The binder in this study covered a largely hydrophobic surface of an SCP2 domain-containing protein from Verrucomicrobiota. Aromatic and aliphatic side chains from the target's helices and strands made up most of that surface, with charged and polar groups among them. The binder was a 71-residue minibinder with four helices. All structures and effects on binding were computed, and none was measured.

Target sequence: MNALETLIAEAATRRLGGAGRVTALTLGTEDVDVTVELDGQPAPVSFRAEGLRWSVQGGDFRLTFAAARCSLPWLHALLQAWAEKTGRTVTFPDELRFLPLKLRLRRAD

Starting binder sequence: SRAEARAALEALLRHARRLLEERGDRELTERVEREIRAFDREQRRAPGMYRFFEILAEEDGLGALFFFGLQ

Structure prediction before any mutation:
Amino acid sequence: MNALETLIAEAATRRLGGAGRVTALTLGTEDVDVTVELDGQPAPVSFRAEGLRWSVQGGDFRLTFAAARCSLPWLHALLQAWAEKTGRTVTFPDELRFLPLKLRLRRAD
Amino acid sequence: SRAEARAALEALLRHARRLLEERGDRELTERVEREIRAFDREQRRAPGMYRFFEILAEEDGLGALFFFGLQ
């Protein structure tokens, strides 16, 4: 893992509050793979997002994705429903902390 | 909180059921419902999944699902 991937994985592990940890994170220019070990689960859970694009609109940092996957079939189904409900878009107030992502991820348009 | 996480998951389940019913996948819809309903029963045995759902219940929490640390 490179420095940015490590920082993201460590921050995510801290949010799990000792109940799990992110063991792998690979950030490409338009995709991300995450592997998580969750206490009480017999196997790691993996997540993947594809077709990632970012944009800034009206002071908001927006990430869009074309597809999202999970290694657990039932959680994968929940992700599909959520993706359709949200229009495959995640929005945050735009802040300087997103600059490393802006430099690495493909921009929309 | 546990009540907020439950409410958020129930709202997501309601939406997921609608979309999955439109697609005709009733077996998977029922599986999703069973897993969410079992979530409270299995907290001590599956603390990682419970914590993950608490994060997911936060506002815009599915960003944490794919991009841990973006919050």

## Step 1: Leu19Thr/Arg51Val

In the starting design, Leu19 of the binder's first helix rested on the target's Ala81. Arg51, in the third helix, hydrogen-bonded to the backbone of the target's Arg15 and lay against its Leu16 and Ala19. The pair of substitutions was expected to hurt binding, and the variant had no reliable placement on the target. Valine cannot make arginine's side-chain hydrogen bond, and both new residues are β-branched and less suited to a helix, so either could have been responsible.

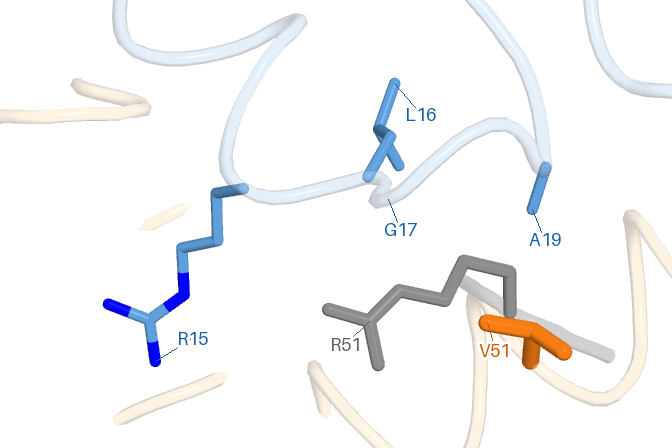
Arg51Val near the target's Arg15, Leu16 and Ala19, with the old side chain in gray, the new one in orange and target residues in blue. Here and below, any dashes link polar atoms that lie close in one sampled model; the discussion ignores those that don't recur across predictions.

## Step 2: Leu12Lys/Arg23Lys

Both positions lay in the first helix, where Leu12 touched the target's Trp82 and Arg23 formed a salt bridge with its Glu84. Predicted affinity was lower than for the starting design, and the binding mode became uncertain. Lysine preserves the charge at 23 but introduces one at the hydrophobic contact made by 12. That makes Leu12Lys the likelier cause, although it was not tested alone.

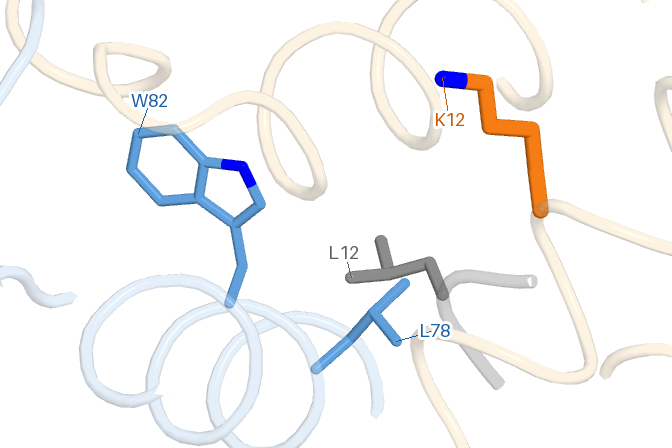
Leu12Lys beside the target's Leu78 and Trp82, with the variant laid onto the earlier pose.

## Step 3: Arg23His/Glu35Val

This step again replaced the binder's partner for Glu84, along with Glu35 of the second helix, which lay against the target's Trp74. The variant ranked lower than the starting design. No dependable complex was predicted. Histidine is shorter than arginine and mostly neutral, while valine has less reach and helix propensity than glutamate, but their effects could not be separated.

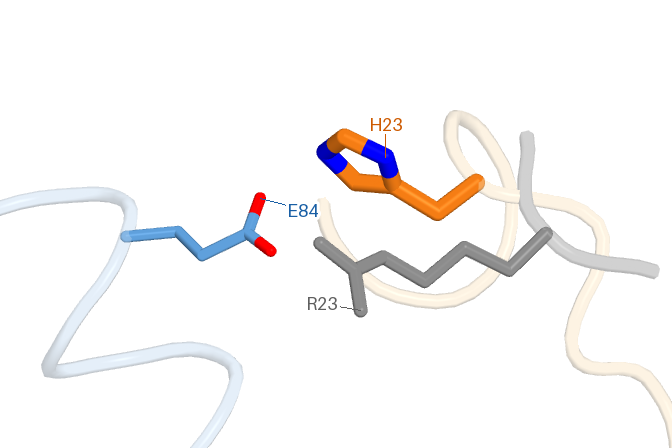
Arg23His and the target's Glu84, with the variant superposed on the earlier pose.

## Step 4: Leu12Met

The binder's Leu12, in contact with the target's Trp82, was changed on its own to methionine. The result scored level with the starting design, which remained the best design so far. Met12 still touched Trp82, suggesting that another flexible hydrophobic side chain could do the same job. Elsewhere, the binder's Glu59 gained a salt bridge with the target's Arg15, and its Leu70 lost contact with the target's Phe92.

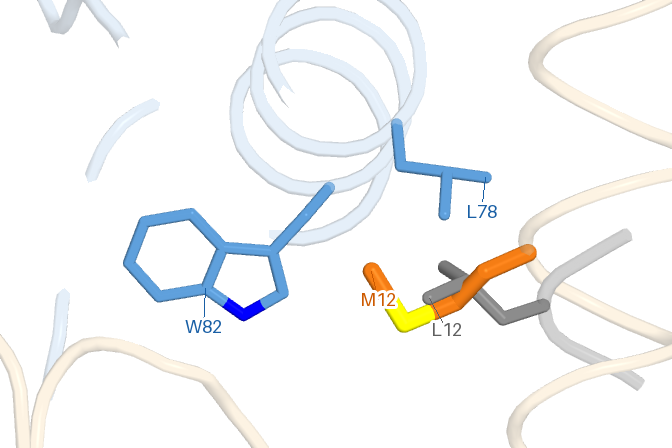
Leu12Met next to the target's Leu78 and Trp82.

## Step 5: Arg23Leu/Ile55Val

Arg23's salt bridge to the target's Glu84 was removed, and the third helix's Ile55, which leaned on the target's Arg15, was shortened. Predicted affinity was essentially unchanged, and neither substitution was kept. In a shifted pose, Leu23 met the target's Ala81 and Val55 stayed on Arg15. The salt bridge therefore seemed dispensable, at least in this combination, so its loss alone is a doubtful explanation for step 3.

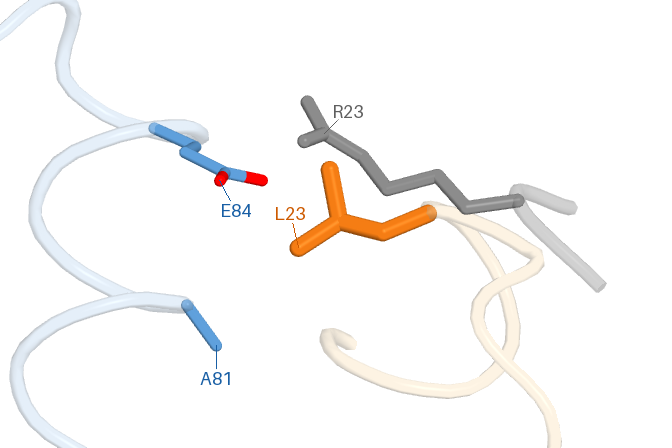
Arg23Leu near the target's Ala81 and Glu84, with the old binder laid onto the new pose.

## Step 6: Phe52Lys

Phe52, in the binder's third helix, sat against the target's Phe47 and Leu75. With lysine there, the design scored below the starting one and could not be positioned with confidence. The probable reason was that an aromatic ring suited these nonpolar neighbours, whereas lysine would shed water from its charged tip with little in return.

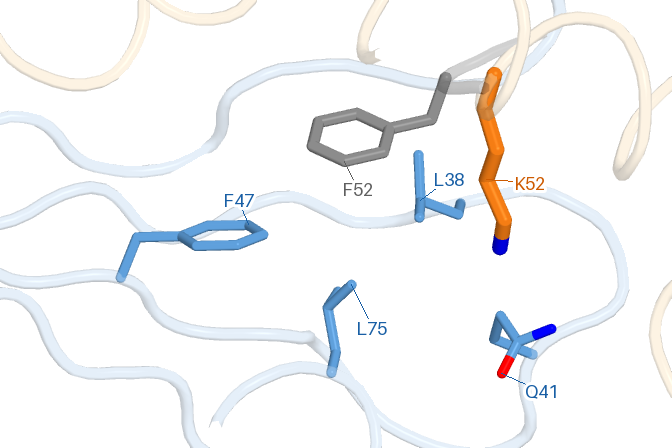
Phe52Lys among the target's Leu38, Gln41, Phe47 and Leu75, with the variant placed on the earlier pose.

## Step 7: Tyr50Ser

Tyr50, also in the third helix, made no consistent contact with the target. Replacing it with serine gave a much higher predicted affinity, and the variant became the best design so far.

Ser50 made no lasting contact either, but the interface changed around it. In the binder's second helix, Val32 reached the target's Leu78, and Phe39 reached its Leu72 and Trp74. The binder's Leu19 and Leu28 left the target's Ala81 and Ala77, and a backbone hydrogen bond from the binder's Gly48 to the target's Asp39 disappeared. Removing the bulky ring may have let the helices settle differently, though the contacts do not establish how.

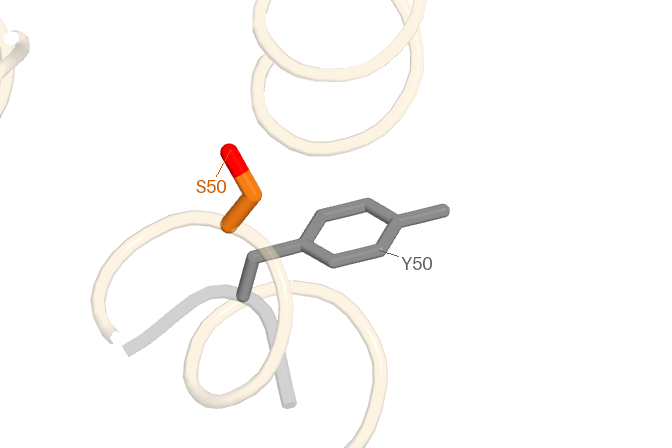
Tyr50Ser, with no target residue close enough to be drawn.

## Step 8: Ile36Tyr/Leu62Trp

In the Ser50 design, Ile36 of the second helix pressed on the target's Trp74, and Leu62 of the fourth helix on its Trp82. Putting large aromatics at both positions was expected to hurt binding severely. The prediction offered no trustworthy arrangement of the two proteins. Crowding against the tryptophans was a plausible cause, but it could have arisen at either site or both.

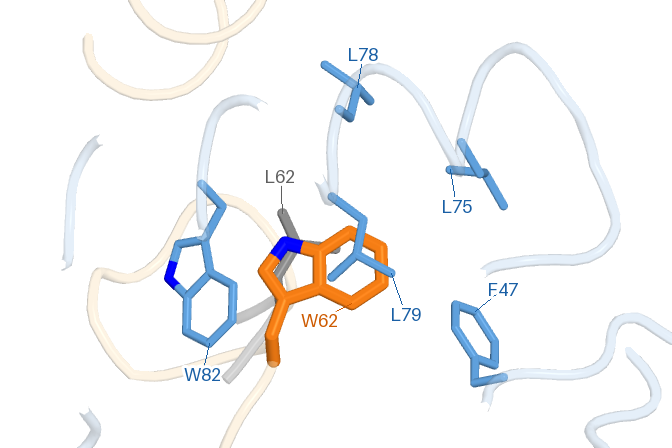
Leu62Trp with the target's Phe47, Leu75, Leu78, Leu79 and Trp82.

## Step 9: Ile36Gly

Here the binder's Ile36 lost the side chain that lay on the target's Trp74. This variant ranked lower than the Ser50 design. Gly36 only grazed Trp74, and the binder's Val32 came away from the target's Leu78, while some contacts formed elsewhere, including the binder's Leu28 with the target's Ala77. Glycine probably cost both hydrophobic coverage and helix stability.

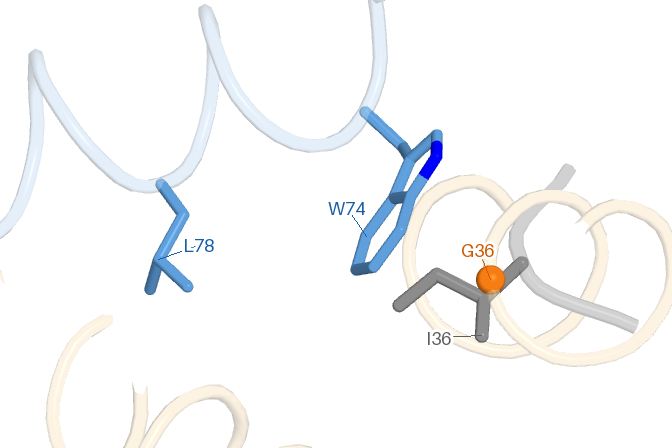
Ile36Gly beside the target's Trp74 and Leu78.

## Step 10: His15Lys

His15, in the binder's first helix, had no stable partner on the target. Lysine left predicted affinity about where it was and was not adopted. It found no partner either, and the contacts gained and lost elsewhere brought no net benefit, consistent with a position outside the interface.

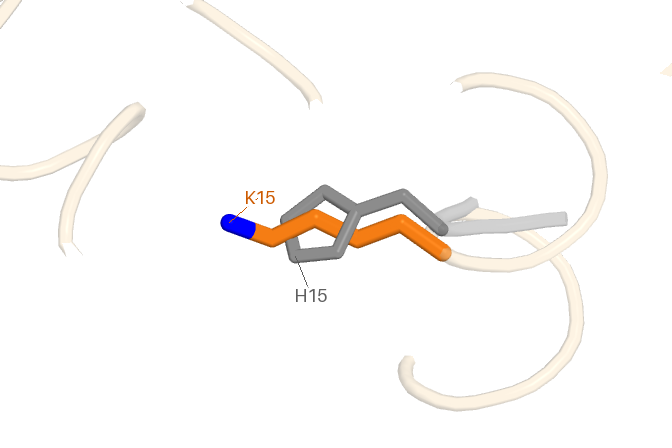
His15Lys, with no target residue near enough to appear.

## Step 11: Gln43Arg

Gln43, in the binder's second helix, lay against the target's loop residue Gln41 and hydrogen-bonded to it. The arginine variant ranked alongside the Ser50 design without displacing it. Arg43 kept both interactions, so the extra length and charge apparently added nothing useful.

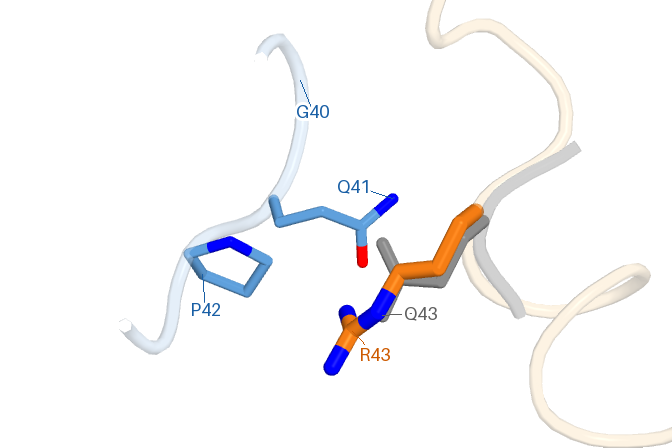
Gln43Arg by the target's Gly40, Gln41 and Pro42.

## Step 12: Leu56His

From the third helix, the binder's Leu56 contacted the target's Trp74 and Leu75. Histidine scored far below leucine, leaving the position of the binder unresolved. A rigid, polar ring was presumably a poor fit here, since these hydrophobic neighbours offer few partners for its nitrogens.

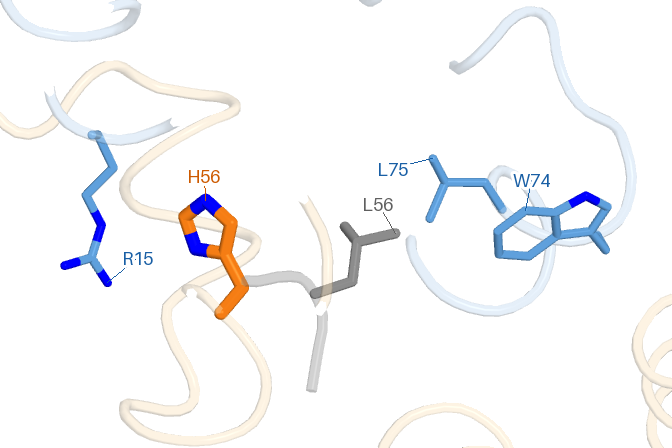
Leu56His near the target's Arg15, Trp74 and Leu75, with the variant overlaid on the earlier pose.

## Step 13: Phe66Glu

Phe66, in the binder's fourth helix, covered the target's strand residues Phe47, Arg48, Ala49 and Ala68. Predicted affinity was much lower with glutamate, and no convincing complex emerged. Burying a carboxylate against this mostly nonpolar patch would be costly, and the nearby Arg48 seemingly did not compensate.

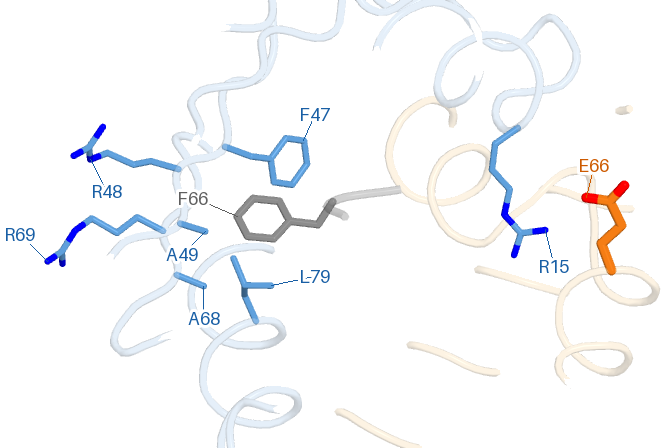
Phe66Glu with the target's Phe47, Arg48, Ala49 and Ala68, shown with the variant laid onto the earlier pose.

## Step 14: Arg18Gln

Arg18 of the binder's first helix did not regularly touch the target. Glutamine was expected neither to help nor to hurt, and the Ser50 design stayed in place. Gln18 also remained unengaged, which suggested that the charge here mattered little. The binder's Leu70 lost contact with the target's Phe98 at no evident cost.

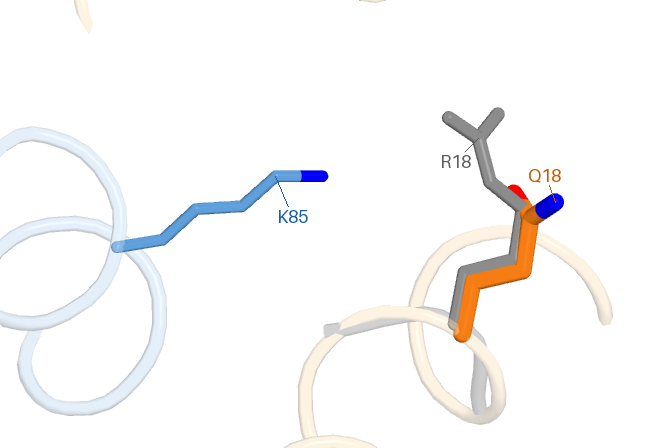
Arg18Gln and the target's Lys85.

## Step 15: Gln43Ser/Phe66Leu

The binder's Gln43, partnered with the target's Gln41, and its Phe66, on the strand patch around the target's Ala49, were both made smaller. Together the substitutions scored above the Ser50 design and were carried forward.

Ser43 retained a hydrogen bond to Gln41, and the binder's Phe39 now lay against that residue. Leu66 kept Ala49 and reached the target's Trp82, giving up the other strand contacts. Set beside step 13, this suggested that position 66 needed hydrophobic character but not necessarily a ring. Neither substitution was tried alone, so the gain belongs to the pair.

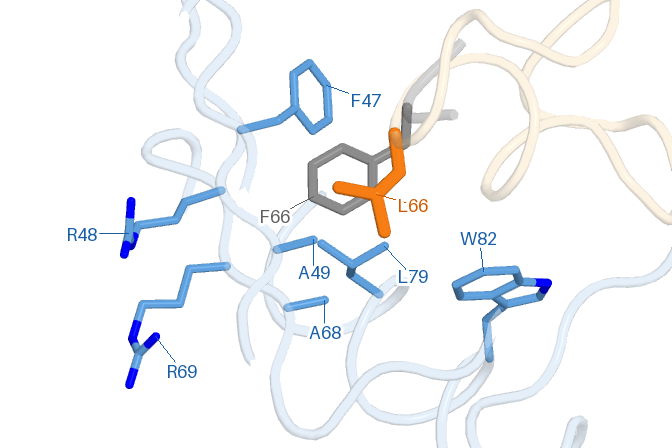
Phe66Leu among the target's Phe47, Ala49, Leu79 and Trp82.

## Step 16: Leu65Pro

In the best design so far, Leu65 of the fourth helix only brushed the target's Leu16 and Phe47. Proline was expected to help binding and was retained.

Pro65 sat firmly on Phe47. The binder's Asp60 gained a hydrogen bond to the target's Trp82, its Phe67 moved from the target's Ala49 to Trp82, and its Leu66 picked up the target's Arg48. The binder's Leu62 lost the target's Leu79. Proline often disrupts helices, but here its compact ring and restricted backbone may have set this segment at a more favorable angle.

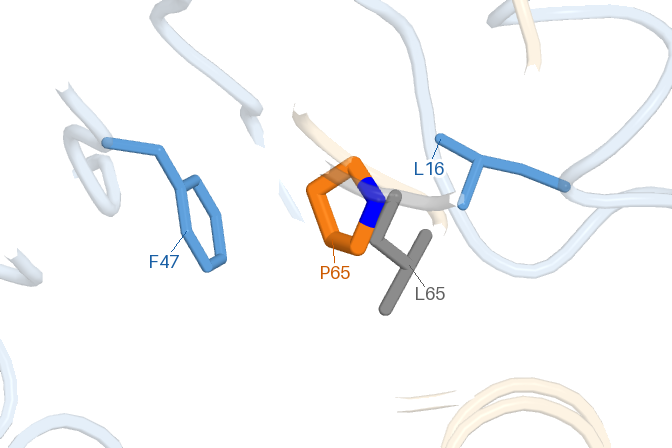
Leu65Pro against the target's Leu16 and Phe47.

## Step 17: Gly63His

Gly63, in the binder's fourth helix, made only marginal contact with the target's Trp82. The histidine variant ranked lower than the Pro65 design and was set aside. His63 found no steady contact, and the binder's Asp60 and Phe67 both lost their interactions with Trp82. Glycine may have left the room or backbone freedom needed for that close approach.

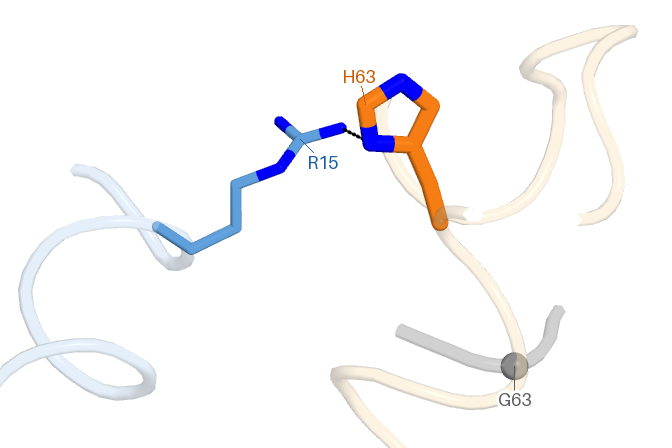
Gly63His near the target's Arg15, with the old binder superposed on the new pose.

## The final design

The best design overall came from step 16 and carried Gln43Ser/Tyr50Ser/Leu65Pro/Phe66Leu. It ranked far higher than the starting design, and its interface was predicted with confidence.

Final binder sequence: SRAEARAALEALLRHARRLLEERGDRELTERVEREIRAFDRESRRAPGMSRFFEILAEEDGLGAPLFFGLQ

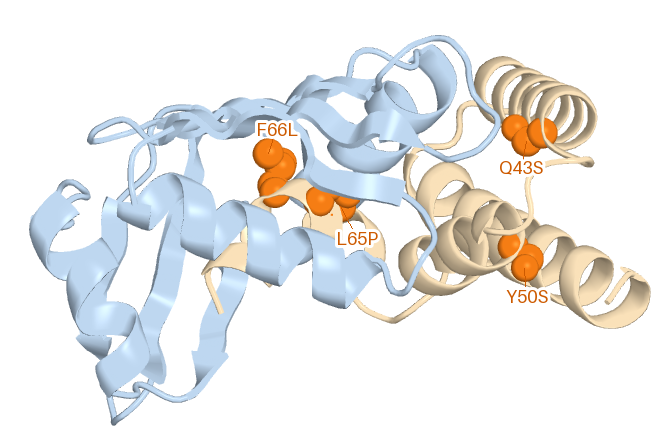
The whole final complex, with the target in pale blue, the binder in pale orange and side chains that differ from the start as orange spheres.

## What the target wants

The predictions favored hydrophobic coverage of the target's Trp74, Leu75, Leu78 and Trp82. In the final model, the binder's Leu12, Val32, Ile36, Phe39 and Leu56 gathered around Trp74, while its Leu19, Leu62 and Phe67 met Trp82. Medium-sized aliphatic side chains appeared to suit 36, 56 and 62, and an aromatic suited 52. The target's strand patch at Phe47 and Ala49 was served by the binder's Pro65 and Leu66.

Small residues were favored at binder positions 50 and 63, and serine at 50 gave the largest gain without steadily touching the target. Polar positions were more forgiving: 43 kept its hydrogen bond to the target's Gln41 as glutamine, arginine or serine, and 15 and 18 tolerated the polar replacements tried.

The predictions argued against charge at binder positions 52 and 66, histidine at 56 or 63, glycine at 36, and large aromatics at 36 and 62 together.